Designing a minibinder against integration host factor subunit alpha

The target is integration host factor subunit alpha from Fusobacterium: MMKKKDFVALYQELGNIESFSVAAQQVELFMETMKVAMEKDDLVILRKFGNFEKRILKGREGRNPKTGEMIMTETKYRVNFKPASTFNKRIDDFTKGQEKSSKKKSRKLKNK

The starting binder is: SEAEKEVSQARQNLFQANKDYLQAVKAGDEKAEKQGLDNVYKAFDVFIDAIEKLIKEREKANQ

All structures and outcomes here are computed, so they are plausible predictions that no measurement has confirmed.

1. What happens with Tyr41Lys, in the binder's second helix? Computed binding goes up. The tyrosine rests against the target's strand residues Val44 and Leu46, whereas the lysine only grazes these and Ile45. The contacts alone do not explain why less packing should help. This variant becomes the running best.

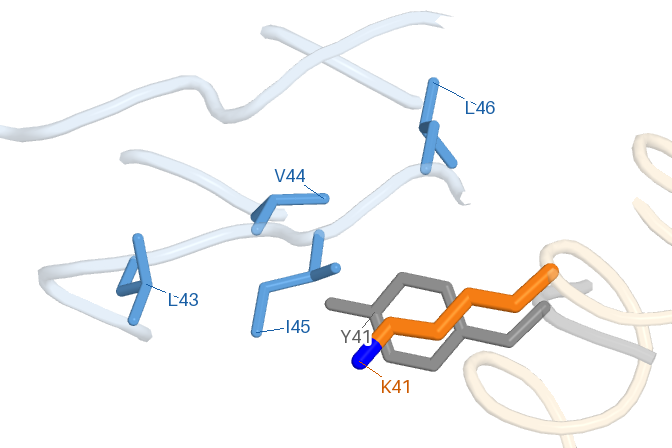
Tyr41Lys beside target Val44, Ile45 and Leu46, with the old side chain gray, the new one orange and target residues blue. Dashes in these pictures mark polar contacts in a single prediction; the discussion ignores those that don't recur across predictions.

2. How does Arg11Ser, in the first helix, fare? It is predicted to strengthen binding and is kept. Arginine lies against target Tyr11, Gly15, Ile17 and Gln26 and hydrogen-bonds to the Gly15 backbone. Serine hardly reaches the target, but binder Ser8 gains hydrogen bonds to the backbone and side chain of target Asn16. A small residue may let this part of the helix settle closer.

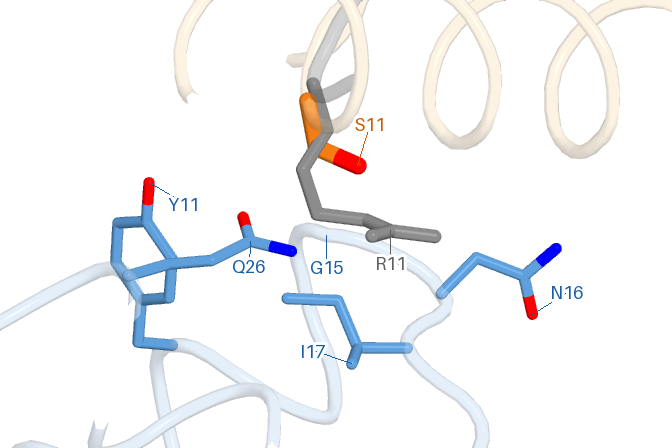
Arg11Ser with target Tyr11, Gly15, Asn16, Ile17 and Gln26.

3. And Ser11Asn, at the same position? The modelled interface deteriorates, so serine stays. Asparagine replaces serine's faint contacts with hydrogen bonds to target Tyr11 and Gln26, yet binder Ser8 loses its bonds to target Asn16. The local gain apparently costs more than it returns.

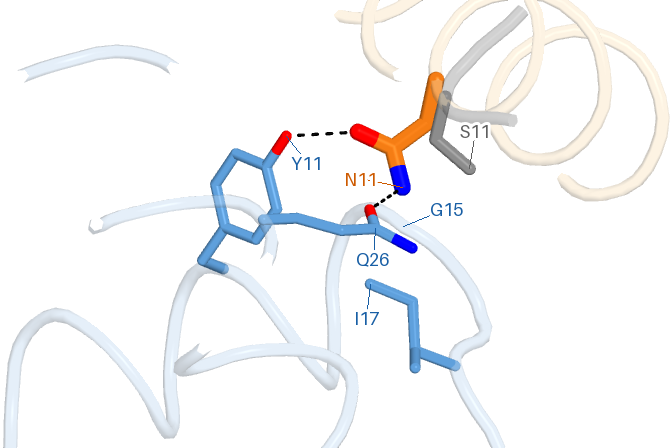
Ser11Asn with target Tyr11, Gly15, Ile17 and Gln26.

4. What comes of combining Ser11Lys, Glu33Asn and Leu37Glu? Computed binding goes down sharply, and none is kept. In the running best, binder Glu33 forms a salt bridge with target Lys40, and binder Leu37 sits against target Ala37. The variant cannot be placed reliably on the target. Crowding at 11, lost charge at 33 or added charge at 37 could each contribute.

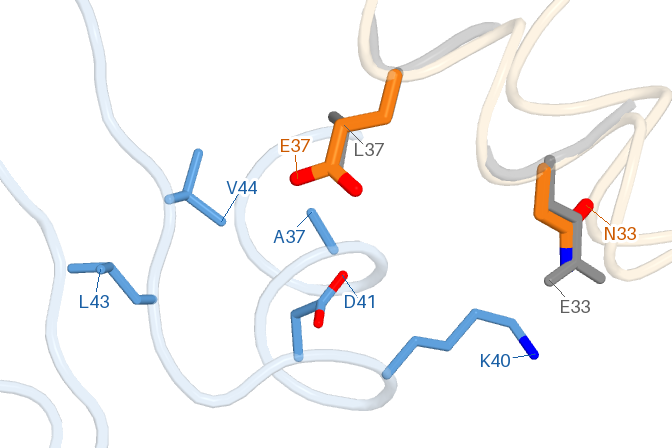
Leu37Glu and Glu33Asn, laid onto the earlier design's pose, near target Ala37, Lys40 and Asp41.

5. What does Leu14Phe do in the first helix? The modelled interface improves, and the edit carries forward. Leucine only brushes target Tyr11 and Phe30, while phenylalanine packs against Phe30, plausibly filling a hydrophobic gap. Nearby, binder Ser11 now rests on target Ile17, and binder Asn18 gains a hydrogen bond to target Thr33.

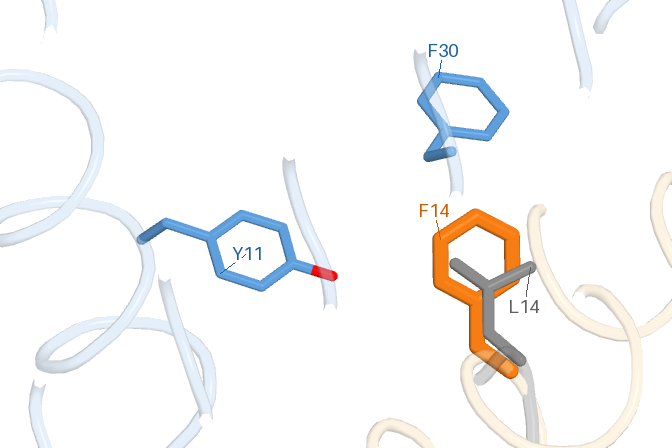
Leu14Phe with target Tyr11 and Phe30.

6. What about the same ring one turn along, with Asn18Phe? This is predicted to weaken binding greatly and is discarded. Asparagine fits against target Leu29, Phe30 and Thr33, hydrogen-bonding to the last. With phenylalanine, no dependable bound arrangement emerges. A broad, rigid ring may not fit so close to the target helix.

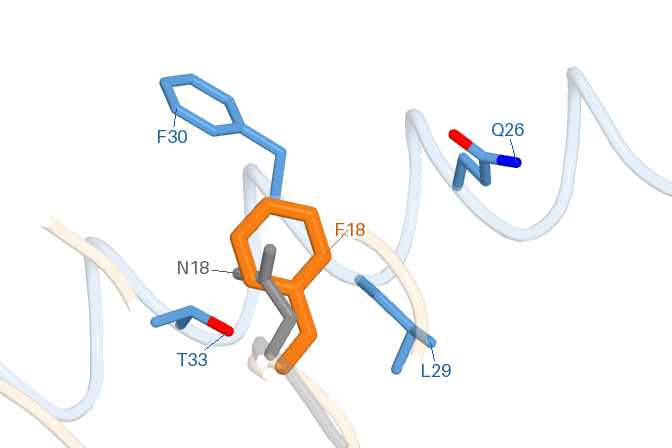
Asn18Phe with target Gln26, Leu29, Phe30 and Thr33.

7. How does the second helix take Val40Tyr, Ile51Tyr and Glu52Tyr together? The modelled interface deteriorates severely, leaving the running best unchanged. Beforehand, binder Val40 and Ile51 contact target Thr33 and Leu14 respectively, and binder Glu52 pairs with target Lys48. Afterwards, the binder's placement is uncertain. Extra bulk or the missing salt bridge may be responsible, but no edit can be singled out.

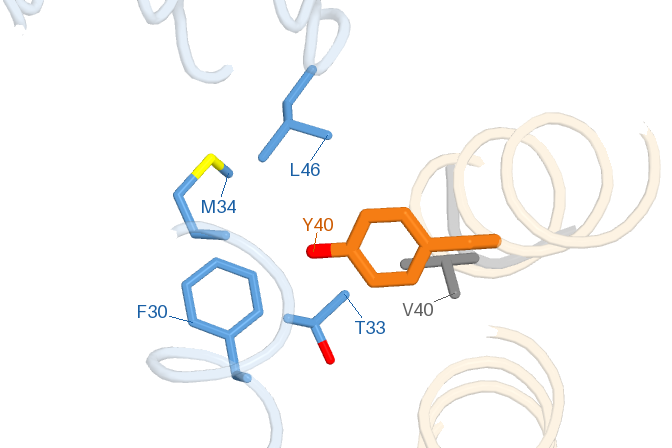
Val40Tyr with target Phe30, Thr33, Met34 and Leu46.

8. Where does Asn18Met lead? Computed binding goes up, and methionine joins the running best. It keeps the packing against target Leu29, Phe30 and Thr33, although the hydrogen bond to Thr33 disappears and binder Lys19 leaves target Leu29. This largely nonpolar patch seems to suit a flexible hydrophobic chain, which can bend where phenylalanine cannot.

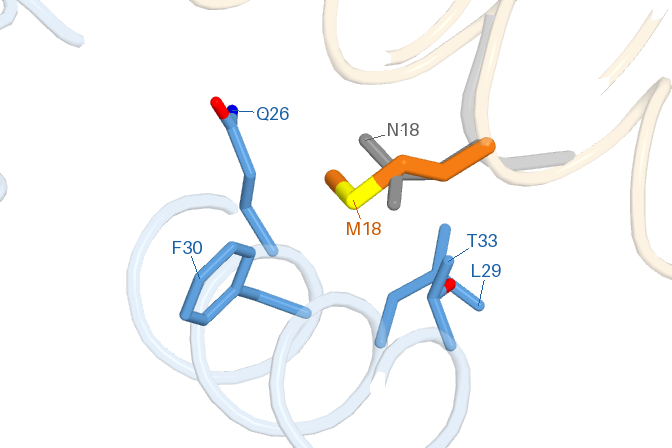
Asn18Met with target Gln26, Leu29, Phe30 and Thr33.

9. What follows from Val40Lys? Computed binding goes down steeply, so valine remains. By now the valine only skims target Thr33, yet the lysine variant finds no trustworthy position on the target. A long, charged side chain is probably hard to accommodate here, so a light contact need not mean a position is free to change.

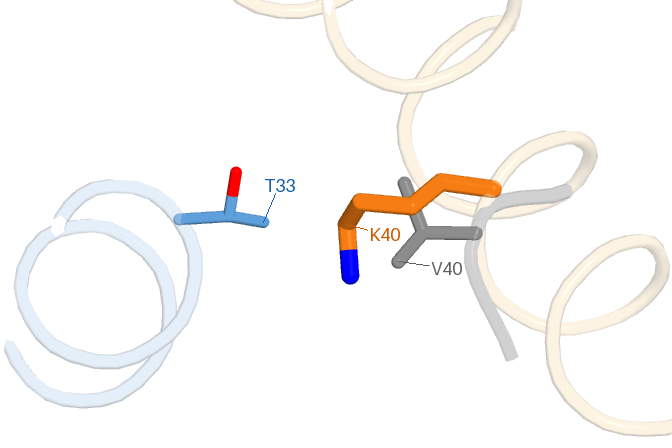
Val40Lys with target Thr33.

10. How does the first helix respond to Tyr21Val? The edit is predicted to weaken binding by a wide margin and is dropped. Tyrosine spans target Thr33 and Val36, while valine holds no consistent contact with the target. Though hydrophobic, it appears too short to cover this surface.

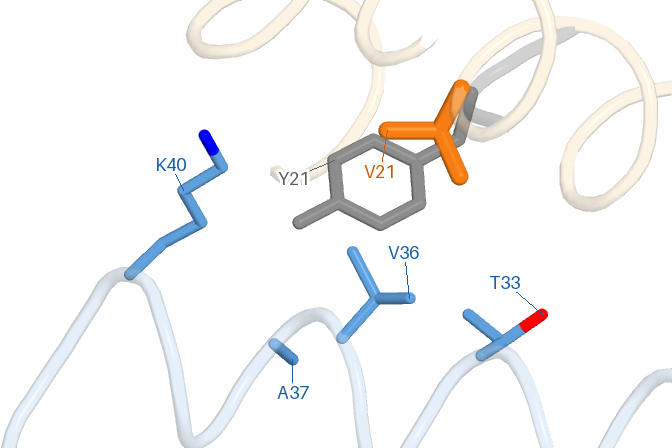
Tyr21Val with target Thr33, Val36, Ala37 and Lys40.

11. What of Val7His, near the binder's amino terminus? The modelled interface deteriorates greatly, and valine is retained. Valine nestles against target Gly15 and Asn16, but histidine keeps only Gly15. Binder Glu4 and Ser8 also lose their hydrogen bonds to target Asn16, suggesting that the ring holds the helix away from this loop.

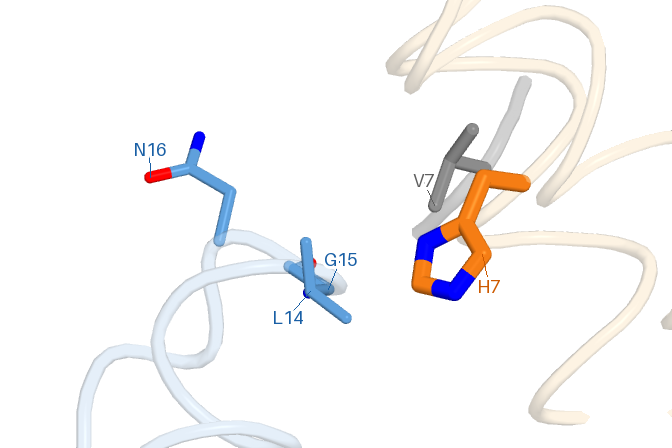
Val7His with target Leu14, Gly15 and Asn16.

12. What do Ser8Asn, Ile51Met and Ile55Trp achieve as a set? They are predicted to weaken binding substantially, and all are left behind. Binder Asn8 still hydrogen-bonds to target Asn16, though no longer to its backbone, and binder Glu4 loses its bond to that residue. Methionine preserves the contact with target Leu14, and tryptophan packs there more fully than isoleucine. Disturbance at the loop may outweigh that packing, but the edits' effects cannot be separated.

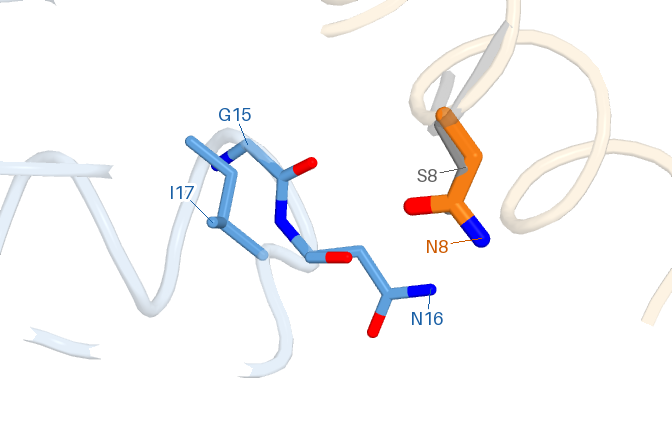
Ser8Asn with target Gly15, Asn16 and Ile17.

13. And the combination of Ser8Thr, Phe15Met and Asp45Gln? The modelled interface improves, and all three carry forward. Threonine keeps a hydrogen bond to target Asn16 but not the one to its backbone. Methionine retains target Gln25 and Gln26 while giving up Leu29, which binder Lys19 touches again. Glutamine lies against target Arg47 without aspartate's salt bridge. These contacts do not readily explain the gain, and no single edit can take the credit.

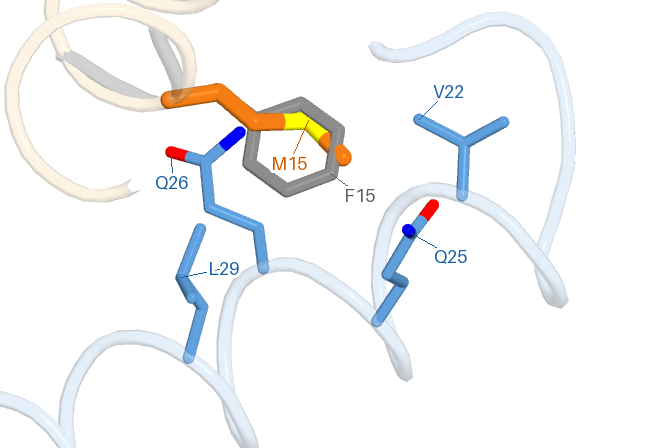
Phe15Met with target Val22, Gln25, Gln26 and Leu29.

14. What is the effect of Val7Phe? Computed binding goes down a long way, and the running best stands. Both side chains touch target Gly15, and binder Met15 gains contact with target Leu29. However, binder Glu4 and Thr8 lose their hydrogen bonds to target Asn16, and binder Phe47 comes off target Gly15. As with histidine, a ring here seems to displace neighbouring contacts.

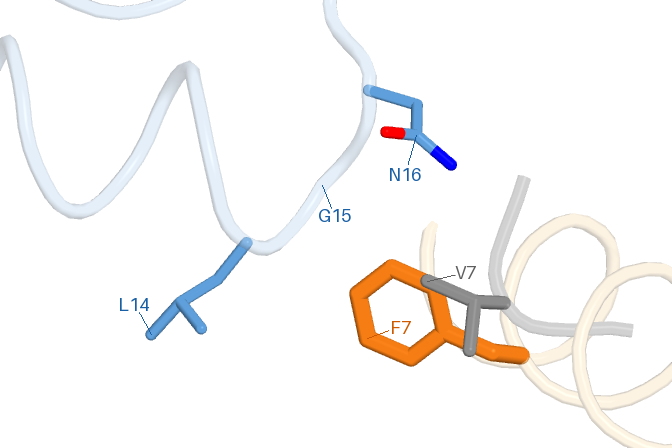
Val7Phe with target Leu14, Gly15 and Asn16.

15. How does Glu33Trp play out in the second helix? Computed binding stays about level, and the edit is not adopted. The salt bridge to target Lys40 gives way to ring packing against the same lysine. Binder Leu22 gains contact with target Glu32, while binder Val25 loses target Lys40. These exchanges may roughly cancel.

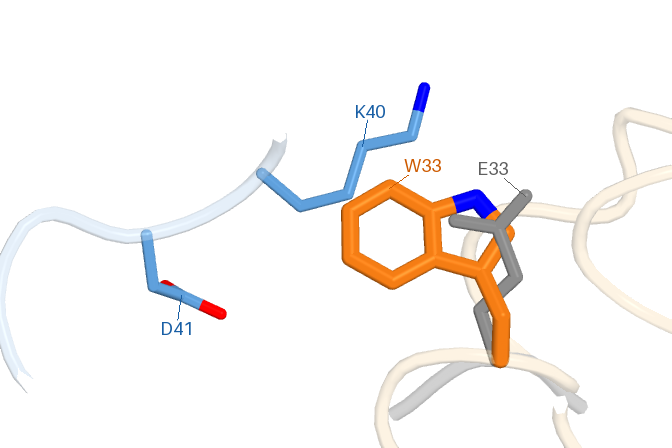
Glu33Trp with target Lys40 and Asp41.

16. What does Lys41Met bring? It is predicted to weaken binding, so lysine stays. Methionine presses against target Val44 and Leu46, which lysine only grazes, but binder Phe44 loses contact with target Phe49. Tyrosine and methionine both pack on this strand and both trail lysine, so closer packing here may compromise the fit elsewhere.

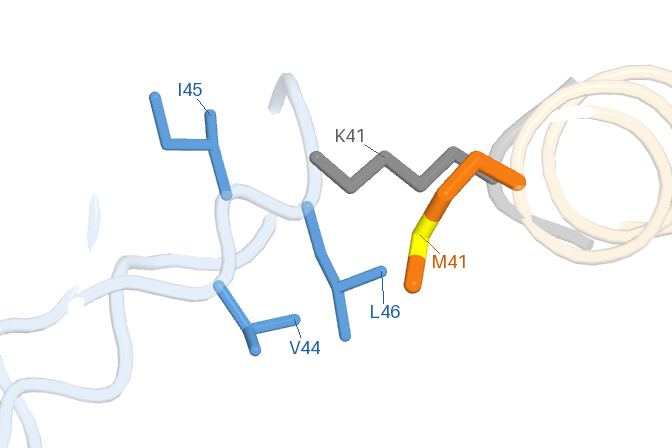
Lys41Met with target Val44, Ile45 and Leu46.

The best design overall is variant 13, which carries Ser8Thr, Arg11Ser, Leu14Phe, Phe15Met, Asn18Met, Tyr41Lys and Asp45Gln. Its predicted binding is far stronger than that of the starting binder, and its interface is modelled with confidence. Its sequence is: SEAEKEVTQASQNFMQAMKDYLQAVKAGDEKAEKQGLDNVKKAFQVFIDAIEKLIKEREKANQ

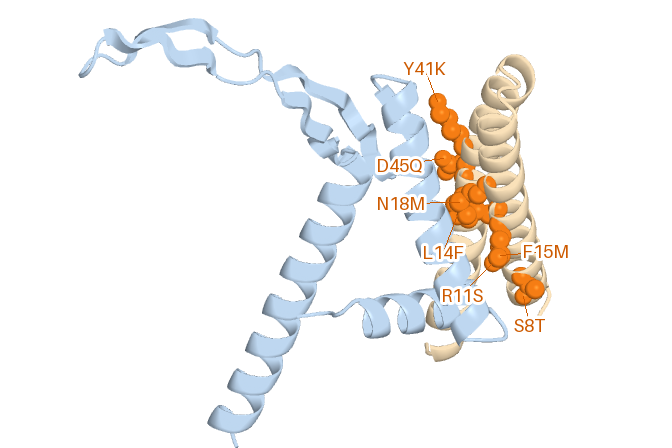
The final complex, with the target pale blue, the binder pale orange and side chains that differ from the start as orange spheres.

What, then, does this target want from a binder? The predictions favor a hydrophobic centre over target Leu29, Phe30, Thr33 and Val36, built from an aromatic ring at binder position 14, a flexible methionine at 18 and the reach of tyrosine at 21. Binder Phe44, never edited, extends this packing to target Leu46 and Phe49.

Around target Gly15 and Asn16, they favor compact binder residues: valine at 7, serine or threonine at 8 and serine at 11. These accompany hydrogen bonds to target Asn16 from binder position 8 and the backbone of binder Glu4. Beside the target's strand, binder position 41 does better with a lightly touching lysine than with tyrosine or methionine. Binder Asp49 and Glu52 pair with target Lys48, though neither is tested alone, while the salt bridge from binder Glu33 appears replaceable by packing.

The predictions argue against rings at binder positions 7 and 18, larger residues at 11, a short side chain at 21 and lysine at 40. More broadly, they tend to disfavor a new contact that comes at the expense of the hydrogen bonds to target Asn16.